Mutating a minibinder against a Klebsiella pneumoniae glycosyltransferase

Target, a glycosyltransferase from Klebsiella pneumoniae: MVCIPERILAHQLMPVFLFLKLFRRYDKVVFIDSDTVVKADLGELLDVPLGNNLVAAVKDIVMEGFVKFSAMSASDDGVMPAGEYLQKTLNMNNPDEYFQAGIIVFNVKQMVEENTFAELMRVLKAKKYWFLDQDIMNKVFLLSSHISAIRVERLSW

Starting binder: DLEERALDELEPQLQRAQDEARARGIRGPVDAQLDVQRSPDSVRLRLRVRFVDPDPSRSFTVEVEAQ

This is the structural model for those sequences.
């Protein structure tokens, strides 16, 4: 009997996308991953400037390290150095724009008006990405994100 | 579809919590945390929502969940 591992292609809604769908009637949503500690109160998070951006997020220092040391990606686009992956798969020319998904401020009102959920689902269904939901958001919100100086701390557990 | 069914169960609970906050006159931002637990045949959603008021005694938290 041949046991073929089922590929989980039907991760149709990532945790953050489930969260956003639940709160789609709000103007802004602050998403905080369960393993992230934020050194700011709620008012400071909501006052983070969005300008014309759909999200405000924090730079991902792990991906910065992967680019610096040419870590090898693994996605449906194959195996390539991280810098090449960001450019070719995520269409990201400046790796300093890559944000982490542990804390994100979403301009949900604008996302609804621009039908951003449809774009997120289209990108999600197109291929499997190296860092899954984090990469999908970086690709979709490219040129629509603001990198914030909010201090964060990942809990090791 | 498992996730959509869990969302369908959770949304009315969240809406009731939002209506309660509105009835109390709490119009500030909310602080929410979503926990998603997946197994091959089920999805459990747990959502904690804190409705924030400048008077801390008026603030309240609701936890809702679905499977």
């Amino acid at each position: 009997m041949v046991c073929i591992p089922e590929r989980i292609l039907a991760h149709q809604l990532m945790p953050v996308f489930l969260f956003l769908k639940l709160f789609r009637r709000y103007d802004k949503v602050v998403f905080i991953d369960s393993d992230t500690v934020v050194k700011a109160d709620l008012g400071e998070l909501l006052d983070v400037p969005l300008g014309n951006n759909l999200v405000a997020a924090v730079k991902d220092i792990v991906m910065e390290g992967f680019v610096k040391f040419s870590a090898m990606s693994a996605s449906d686009d194959g195996v390539m150095p991280a810098g090449e992956y960001l450019q070719k798969t995520l269409n990201m020319n400046n790796p300093d724009e890559y944000f982490q998904a542990g804390i994100i401020v979403f301009n949900v009102k604008q996302m609804v008006e621009e039908n951003t959920f449809a774009e997120l689902m289209r990108v999600l269904k197109a291929k499997k990405y190296w860092f899954l939901d984090q990469d999908i958001m970086n690709k979709v919100f490219l040129l629509s994100s603001h990198i914030s100086a909010i201090r964060v701390e990942r809990l090791s557990w | 579809d498992l996730e959509e069914r869990a969302l369908d169960e959770l949304e009315p609970q969240l809406q009731r919590a939002q209506d309660e906050a509105r009835a109390r006159g709490i119009r500030g931002p909310v602080d929410a945390q979503l926990d998603v637990q997946r197994s091959p045949d089920s999805v459990r959603l747990r959502l904690r929502v804190r409705f924030v008021d400048p008077d801390p005694s008026r603030s309240f938290t609701v936890e809702v969940e679905a499977q």

None of these binders was made or tested; all structures and binding effects are predictions.

The first trial, L10R+V30G+Q33N, changed binder residues that touched target Leu22, Tyr26 and, faintly, Phe19, respectively. Predicted binding went down, and no reliable pose emerged. Losing two hydrophobic side chains may have been the cause. The parent sequence, meaning the best design so far, was replaced only when a trial improved on it, so the starting binder stayed.

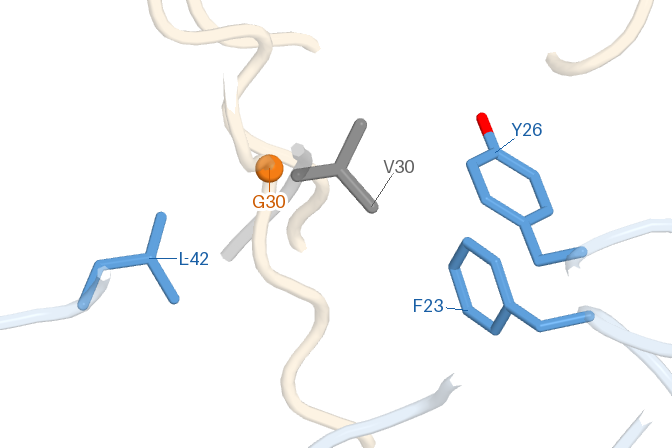
V30G overlaid on the parent pose near target Phe23, Tyr26 and Leu42, with the old side chain gray, the new one orange and target residues blue. Here and below, any dashes link polar atoms that lie close in one sampled model; the discussion ignores those that don't recur across predictions.

E11S+L14I altered the binder's first helix, where Glu11 formed a salt bridge with target Arg24 and Leu14 lay against target Leu22 and Phe23. With this pair, the binder was predicted to underperform the parent sequence. Its placement was uncertain. Serine lacks the charge for a salt bridge, and isoleucine's branching may have fitted poorly.

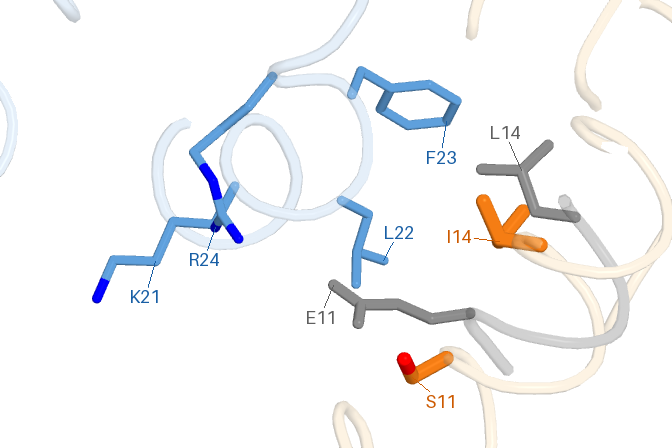
E11S+L14I beside target Leu22, Phe23 and Arg24.

E11M+V30M replaced the binder's partner for target Arg24 and its loop contact with target Tyr26. The mutations were expected to lower affinity, and gave no dependable pose. Methionine is long enough to stand in for glutamate but is uncharged, again suggesting that the salt bridge mattered.

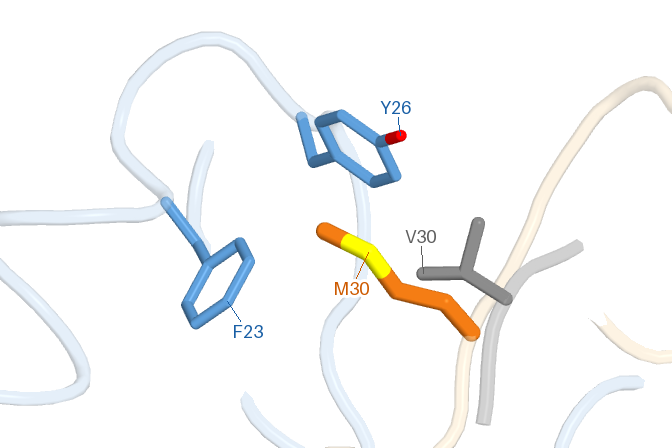
V30M near target Phe23 and Tyr26.

In D1R+L7K+P29E, binder Asp1 had grazed target Gln12, Leu7 had rested on target Leu18 and Leu22, and Pro29 on target Leu42 and Leu46. The variant bound more loosely in the prediction and could not be placed with confidence. Charges facing leucine-rich surfaces were a plausible cause.

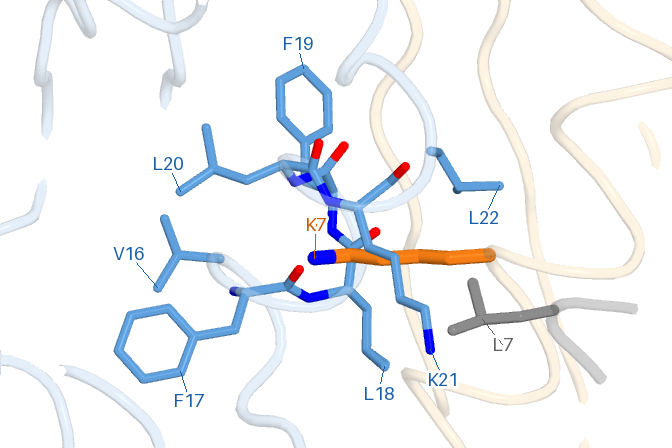
L7K overlaid on the parent pose near target Leu18, Lys21 and Leu22.

A32L+L34N changed the binder's first strand, where both residues met target Phe19 and Ala32 also met target Phe23. Predicted binding moved in neither direction. Binder Leu32 touched target Phe23 and Phe31, Asn34 still reached target Phe19, and binder Leu45 joined it there. The contacts seemed to redistribute without a net gain.

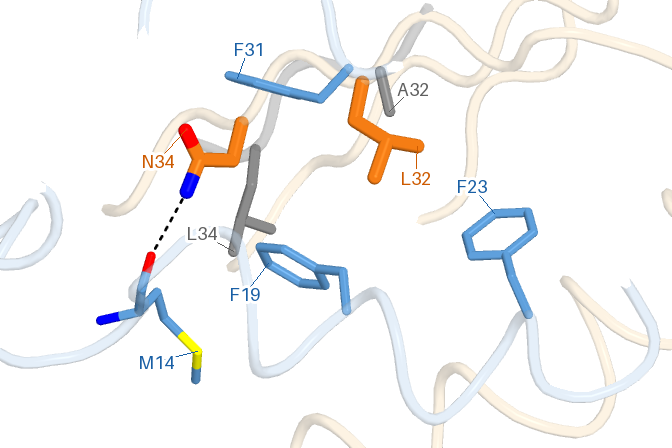
A32L+L34N near target Phe19, Phe23 and Phe31, with the old binder overlaid on the new pose.

E4Y+E11F+L34W put aromatic rings in place of binder Glu4, which had no steady contact, Glu11, which paired with target Arg24, and Leu34, which touched target Phe19. The binder carrying them was expected to trail the parent sequence. No trustworthy pose was found. Added bulk could have contributed, though losing Glu11 was the thread shared with earlier setbacks.

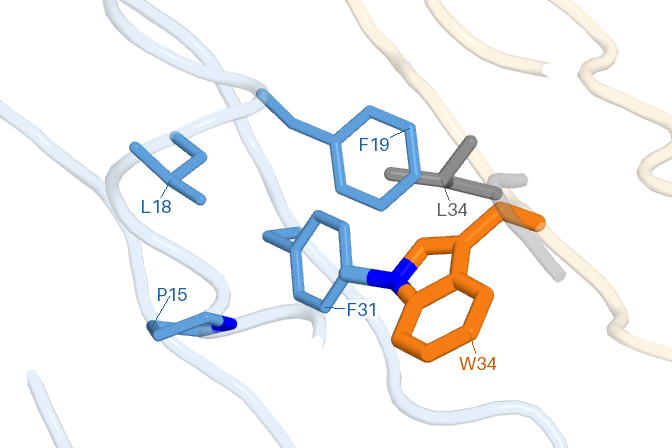
L34W among target Pro15, Leu18, Phe19 and Phe31.

L14Y+Q18V changed binder Leu14, against target Leu22 and Phe23, and Gln18, which lay along target Tyr26 and hydrogen-bonded to it. The pair was expected to leave affinity intact. In a shifted pose, binder Tyr14 kept the leucine's partners while Val18 met target Arg25. That repositioning may have offset the lost hydrogen bond.

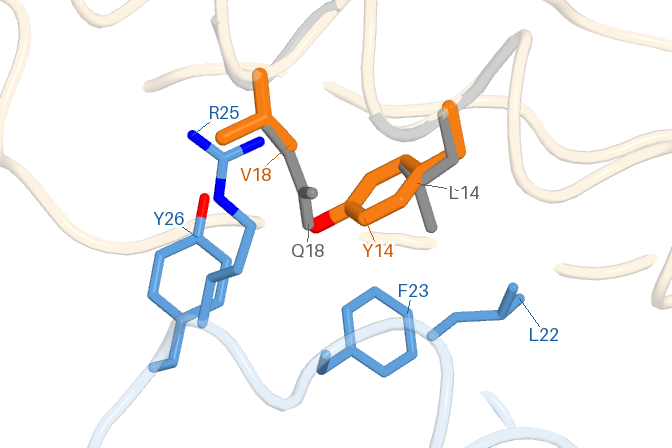
L14Y+Q18V near target Leu22, Phe23, Arg25 and Tyr26, with the old binder overlaid on the new pose.

In D1N+E3F+L47F, binder Asp1 and Glu3 had only brushed target Gln12 and Leu13, while Leu47, on the second strand, touched target Phe19 and Phe23. The variant was modelled to bind much as before. Binder Phe3 met target Leu13 and Met14, and Phe47 added target Leu22, but binder Ala32 lost target Phe23. The larger rings gathered contacts without an evident benefit.

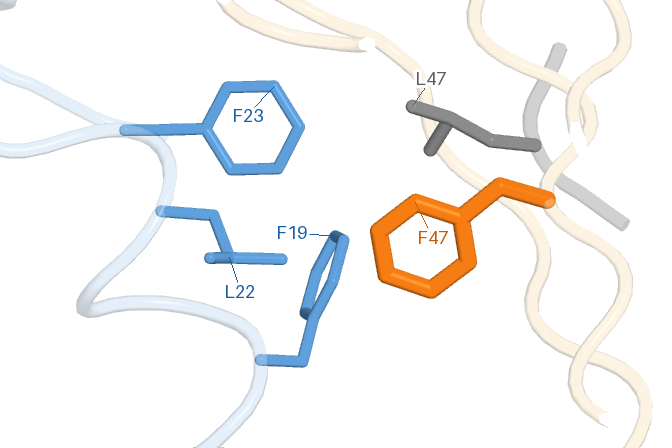
L47F against target Phe19, Leu22 and Phe23.

V30P+R38K changed the binder's loop contact with target Tyr26 and a strand residue that skimmed target His11 and Pro15. Predicted binding went up, and this became the parent sequence. Binder Pro30 stayed on target Tyr26, and Lys38 grazed target Gln12. The pose shifted, giving target Arg25 a hydrogen bond from binder Gln18 and a salt bridge with binder Asp19. Proline restricts the backbone and may have steadied the loop, though the two mutations were not separated.

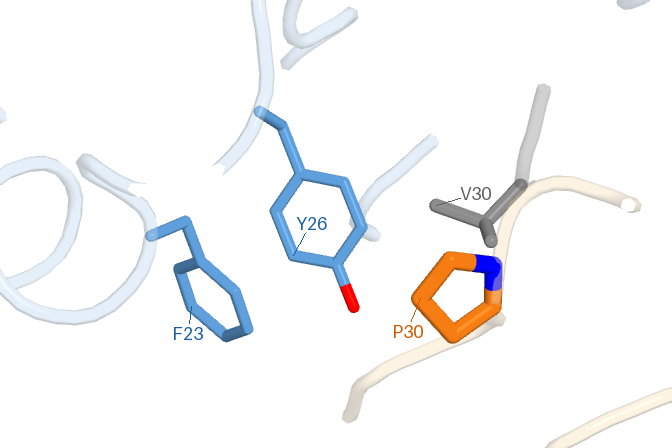
V30P beside target Phe23 and Tyr26.

E3F+L34W enlarged binder Glu3, now against target Met14, and Leu34, against target Phe19. With both included, the binder was predicted to track the parent sequence closely. Binder Phe3 kept the same partner, and Trp34 spread across target Val16, Phe19 and Phe31. There was apparently room for tryptophan, but little reward for it.

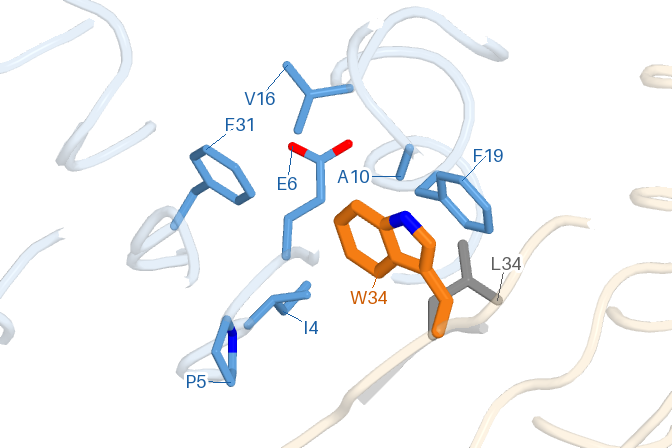
L34W near target Val16, Phe19 and Phe31.

D31T+E63R replaced binder Asp31, a first-strand residue marginally touching target Cys3, and Glu63, on the third strand with no steady contact. The pair was expected to raise affinity and was carried forward. The binder shifted: Thr31 lay against target Val30 and Ile32, Pro30 formed a backbone hydrogen bond with target Val30, and Pro29 met target Lys28. Binder Arg63 found no lasting partner, and contacts with target Met14 were lost. Threonine favors strands and suits hydrophobic neighbors better than aspartate, so it may have helped the binder align with the target's strand.

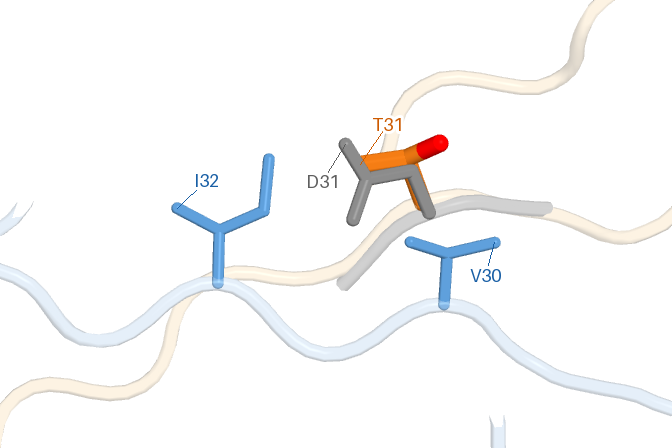
D31T beside target Val30 and Ile32, with the old binder overlaid on the new pose.

In P30V+Q33S+K38R, binder Pro30 had touched target Phe23, Tyr26 and the Val30 backbone, Gln33 had leaned on target Ile32, and Lys38 had grazed target Gln12. The variant was predicted to bind far more loosely. Binder Val30 kept the proline's contacts and Arg38 hydrogen-bonded to the backbone of target Leu13, but Ser33 hardly reached target Ile32 and Thr31 lost it. These changes seemed small for so large a drop; a more flexible loop was one possible explanation.

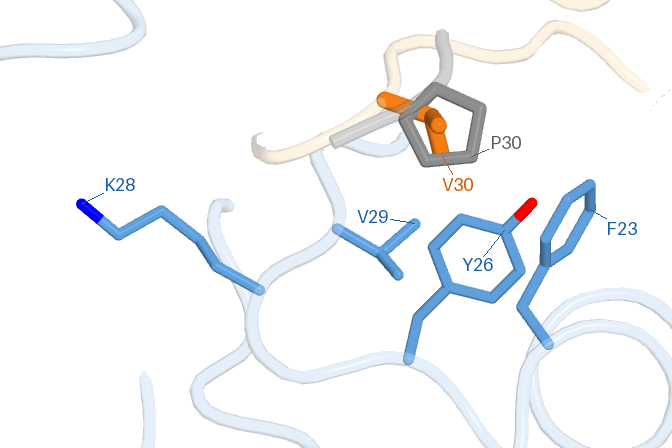
P30V among target Phe23, Tyr26, Lys28 and Val29.

E4D+Q33S shortened binder Glu4, which lacked a steady partner, and Gln33, against target Ile32. The predicted direction was upward, and both mutations entered the parent sequence. Binder Asp4 formed a salt bridge with target Lys21, while Ser33 made only light contacts. The shorter acid probably placed its charge better. The result also suggested that Q33S alone had not caused the previous drop.

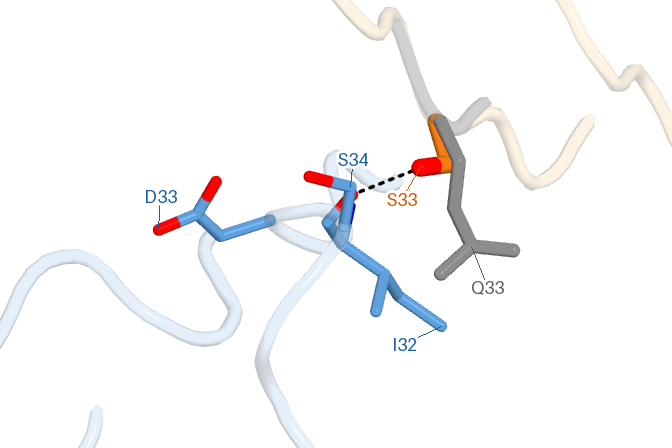
Q33S near target Ile32, Asp33 and Ser34.

P29D+D35N changed binder Pro29, against target Lys28, and Asp35, just within reach of target Ser34. The binder with this pair was expected to fall short of the parent sequence. The pose moved, and binder Asn35 hydrogen-bonded to target Glu6. Binder Asp29 merely grazed target Leu46 instead of pairing with the lysine. As with P29E earlier, an acid may have been a poor substitute for the rigid, nonpolar ring.

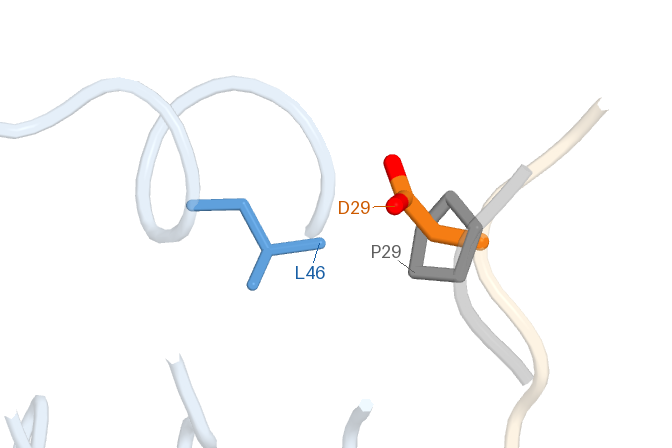
P29D near target Leu46, with the old binder overlaid on the new pose.

Q18E+S33N altered the binder's hydrogen-bond partner for target Tyr26 and the serine lightly touching target Phe19, Ile32 and Ser34. Predicted affinity was essentially unchanged. Binder Glu18 preserved the tyrosine contacts, as expected of a similarly shaped hydrogen-bond acceptor. Binder Asn33 bonded to the backbone of target Ile32, with no apparent advantage.

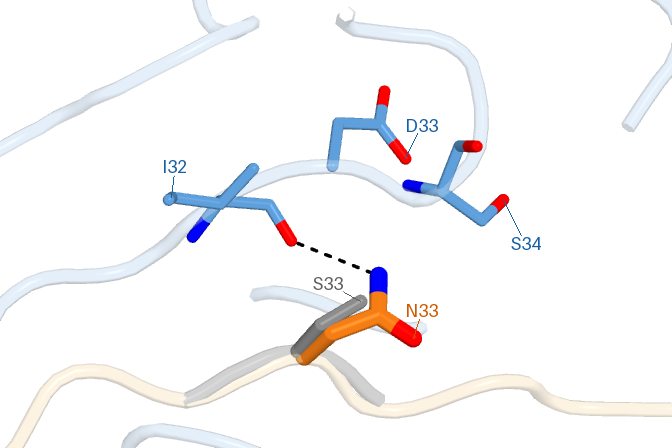
S33N beside target Ile32, Asp33 and Ser34.

L10M+E11W replaced binder Leu10, on target Leu22, and Glu11, paired with target Arg24. Modelled binding became far looser. Both new residues touched target Leu22, and Trp11 lay against target Arg24 without a salt bridge. The pose shifted, and binder Pro30 and Thr31 lost their hold on target Val30. Hydrophobic bulk seemed unable to replace the charge pair and may have displaced the binder from the target's strand.

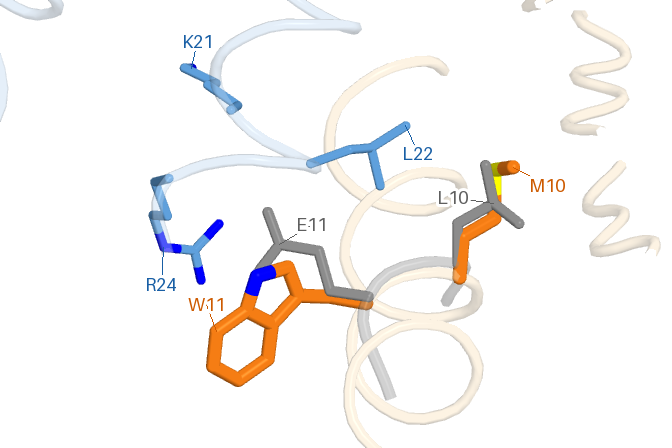
L10M+E11W near target Lys21, Leu22 and Arg24, with the old binder overlaid on the new pose.

In Q18V+P30A+P40I, binder Gln18 and Pro30 had both touched target Tyr26, Pro30 had also met target Val29 and Val30, and Pro40 had no steady contact. Predicted binding fell steeply, leaving no credible pose. Because Q18V had been tolerated in an earlier combination, suspicion fell more on the lost prolines, particularly binder Pro30.

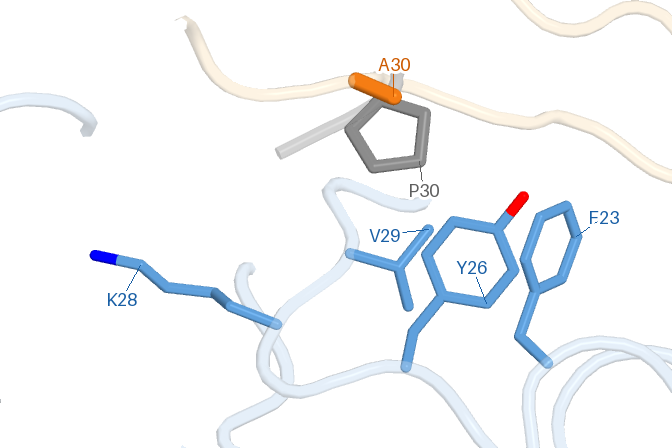
P30A overlaid on the parent pose near target Phe23, Tyr26, Lys28 and Val29.

K38R+P54D+V64L changed a loop residue and two strand residues of the binder, none in steady contact with the target. With them, the binder was predicted to outbind the parent sequence, and they were kept. Binder Arg38, restored to its starting identity, only brushed target Met14 and Leu18, and the other two found no stable partner. The contacts did not explain the gain.

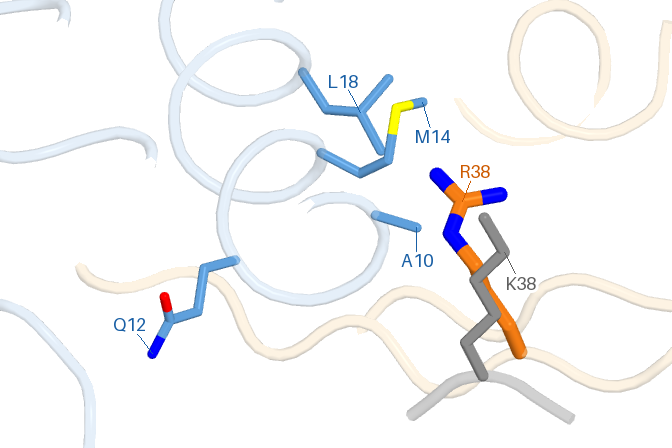
K38R near target Gln12, Met14 and Leu18.

D4E+L47M changed binder Asp4, salt-bridged to target Lys21, and Leu47, against target Leu22 and Phe23. The pair was expected to lower affinity sharply. In a shifted pose, binder Glu4 lost the salt bridge, Met47 traded target Leu22 for Phe19, and Leu7 came away from target Lys21. Together with the earlier gain from E4D+Q33S, this pointed to the length of the acid, although methionine may have shared the blame.

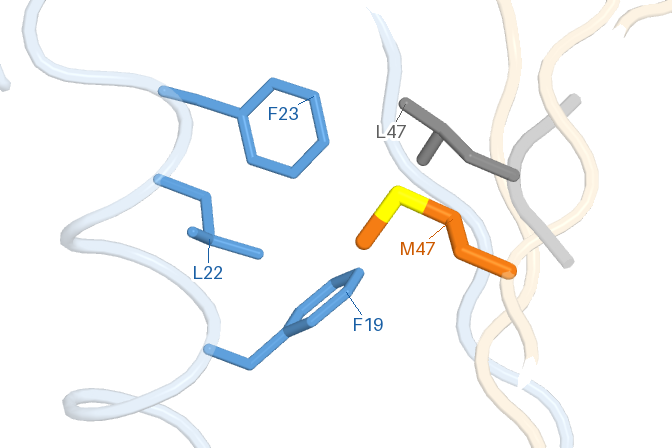
L47M against target Phe19, Leu22 and Phe23.

The best design came from the K38R+P54D+V64L trial. It had a confidently modelled interface and was predicted to bind far better than the start, from which it differed by E4D+V30P+D31T+Q33S+P54D+E63R+V64L.

Final binder: DLEDRALDELEPQLQRAQDEARARGIRGPPTASLDVQRSPDSVRLRLRVRFVDDDPSRSFTVRLEAQ

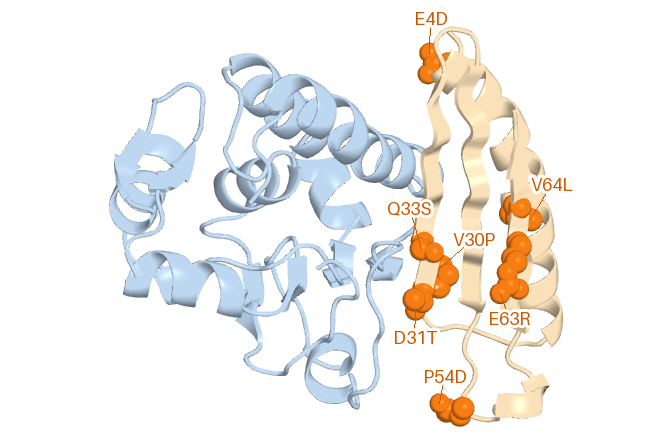
The final complex, with the target pale blue, the binder pale orange and side chains that differ from the start as orange spheres.

Overall, the predictions favored a hydrophobic face over target Leu18, Phe19, Leu22 and Phe23, supplied by binder Leu7, Leu10, Leu14, Ala32, Leu34, Val36 and Leu47. Beside it, they favored two acids on the binder's helix: a short Asp4 for target Lys21, and Glu11 for target Arg24. Target Tyr26 accepted a hydrogen bond with either glutamine or glutamate at binder position 18. Along the target's strand, the preferred arrangement was rigid prolines at binder positions 29 and 30, followed by Thr31 and Ala32, with backbone hydrogen bonds to target Val30 and Ile32.

The predictions argued against removing the charge at binder position 11, lengthening Asp4, replacing either of those prolines, or putting charges at positions 7 and 10. Larger aromatic side chains at binder positions 14, 34 and 47 could be accommodated but brought no predicted gain. Since every trial combined mutations, each preference for a single residue remained an inference.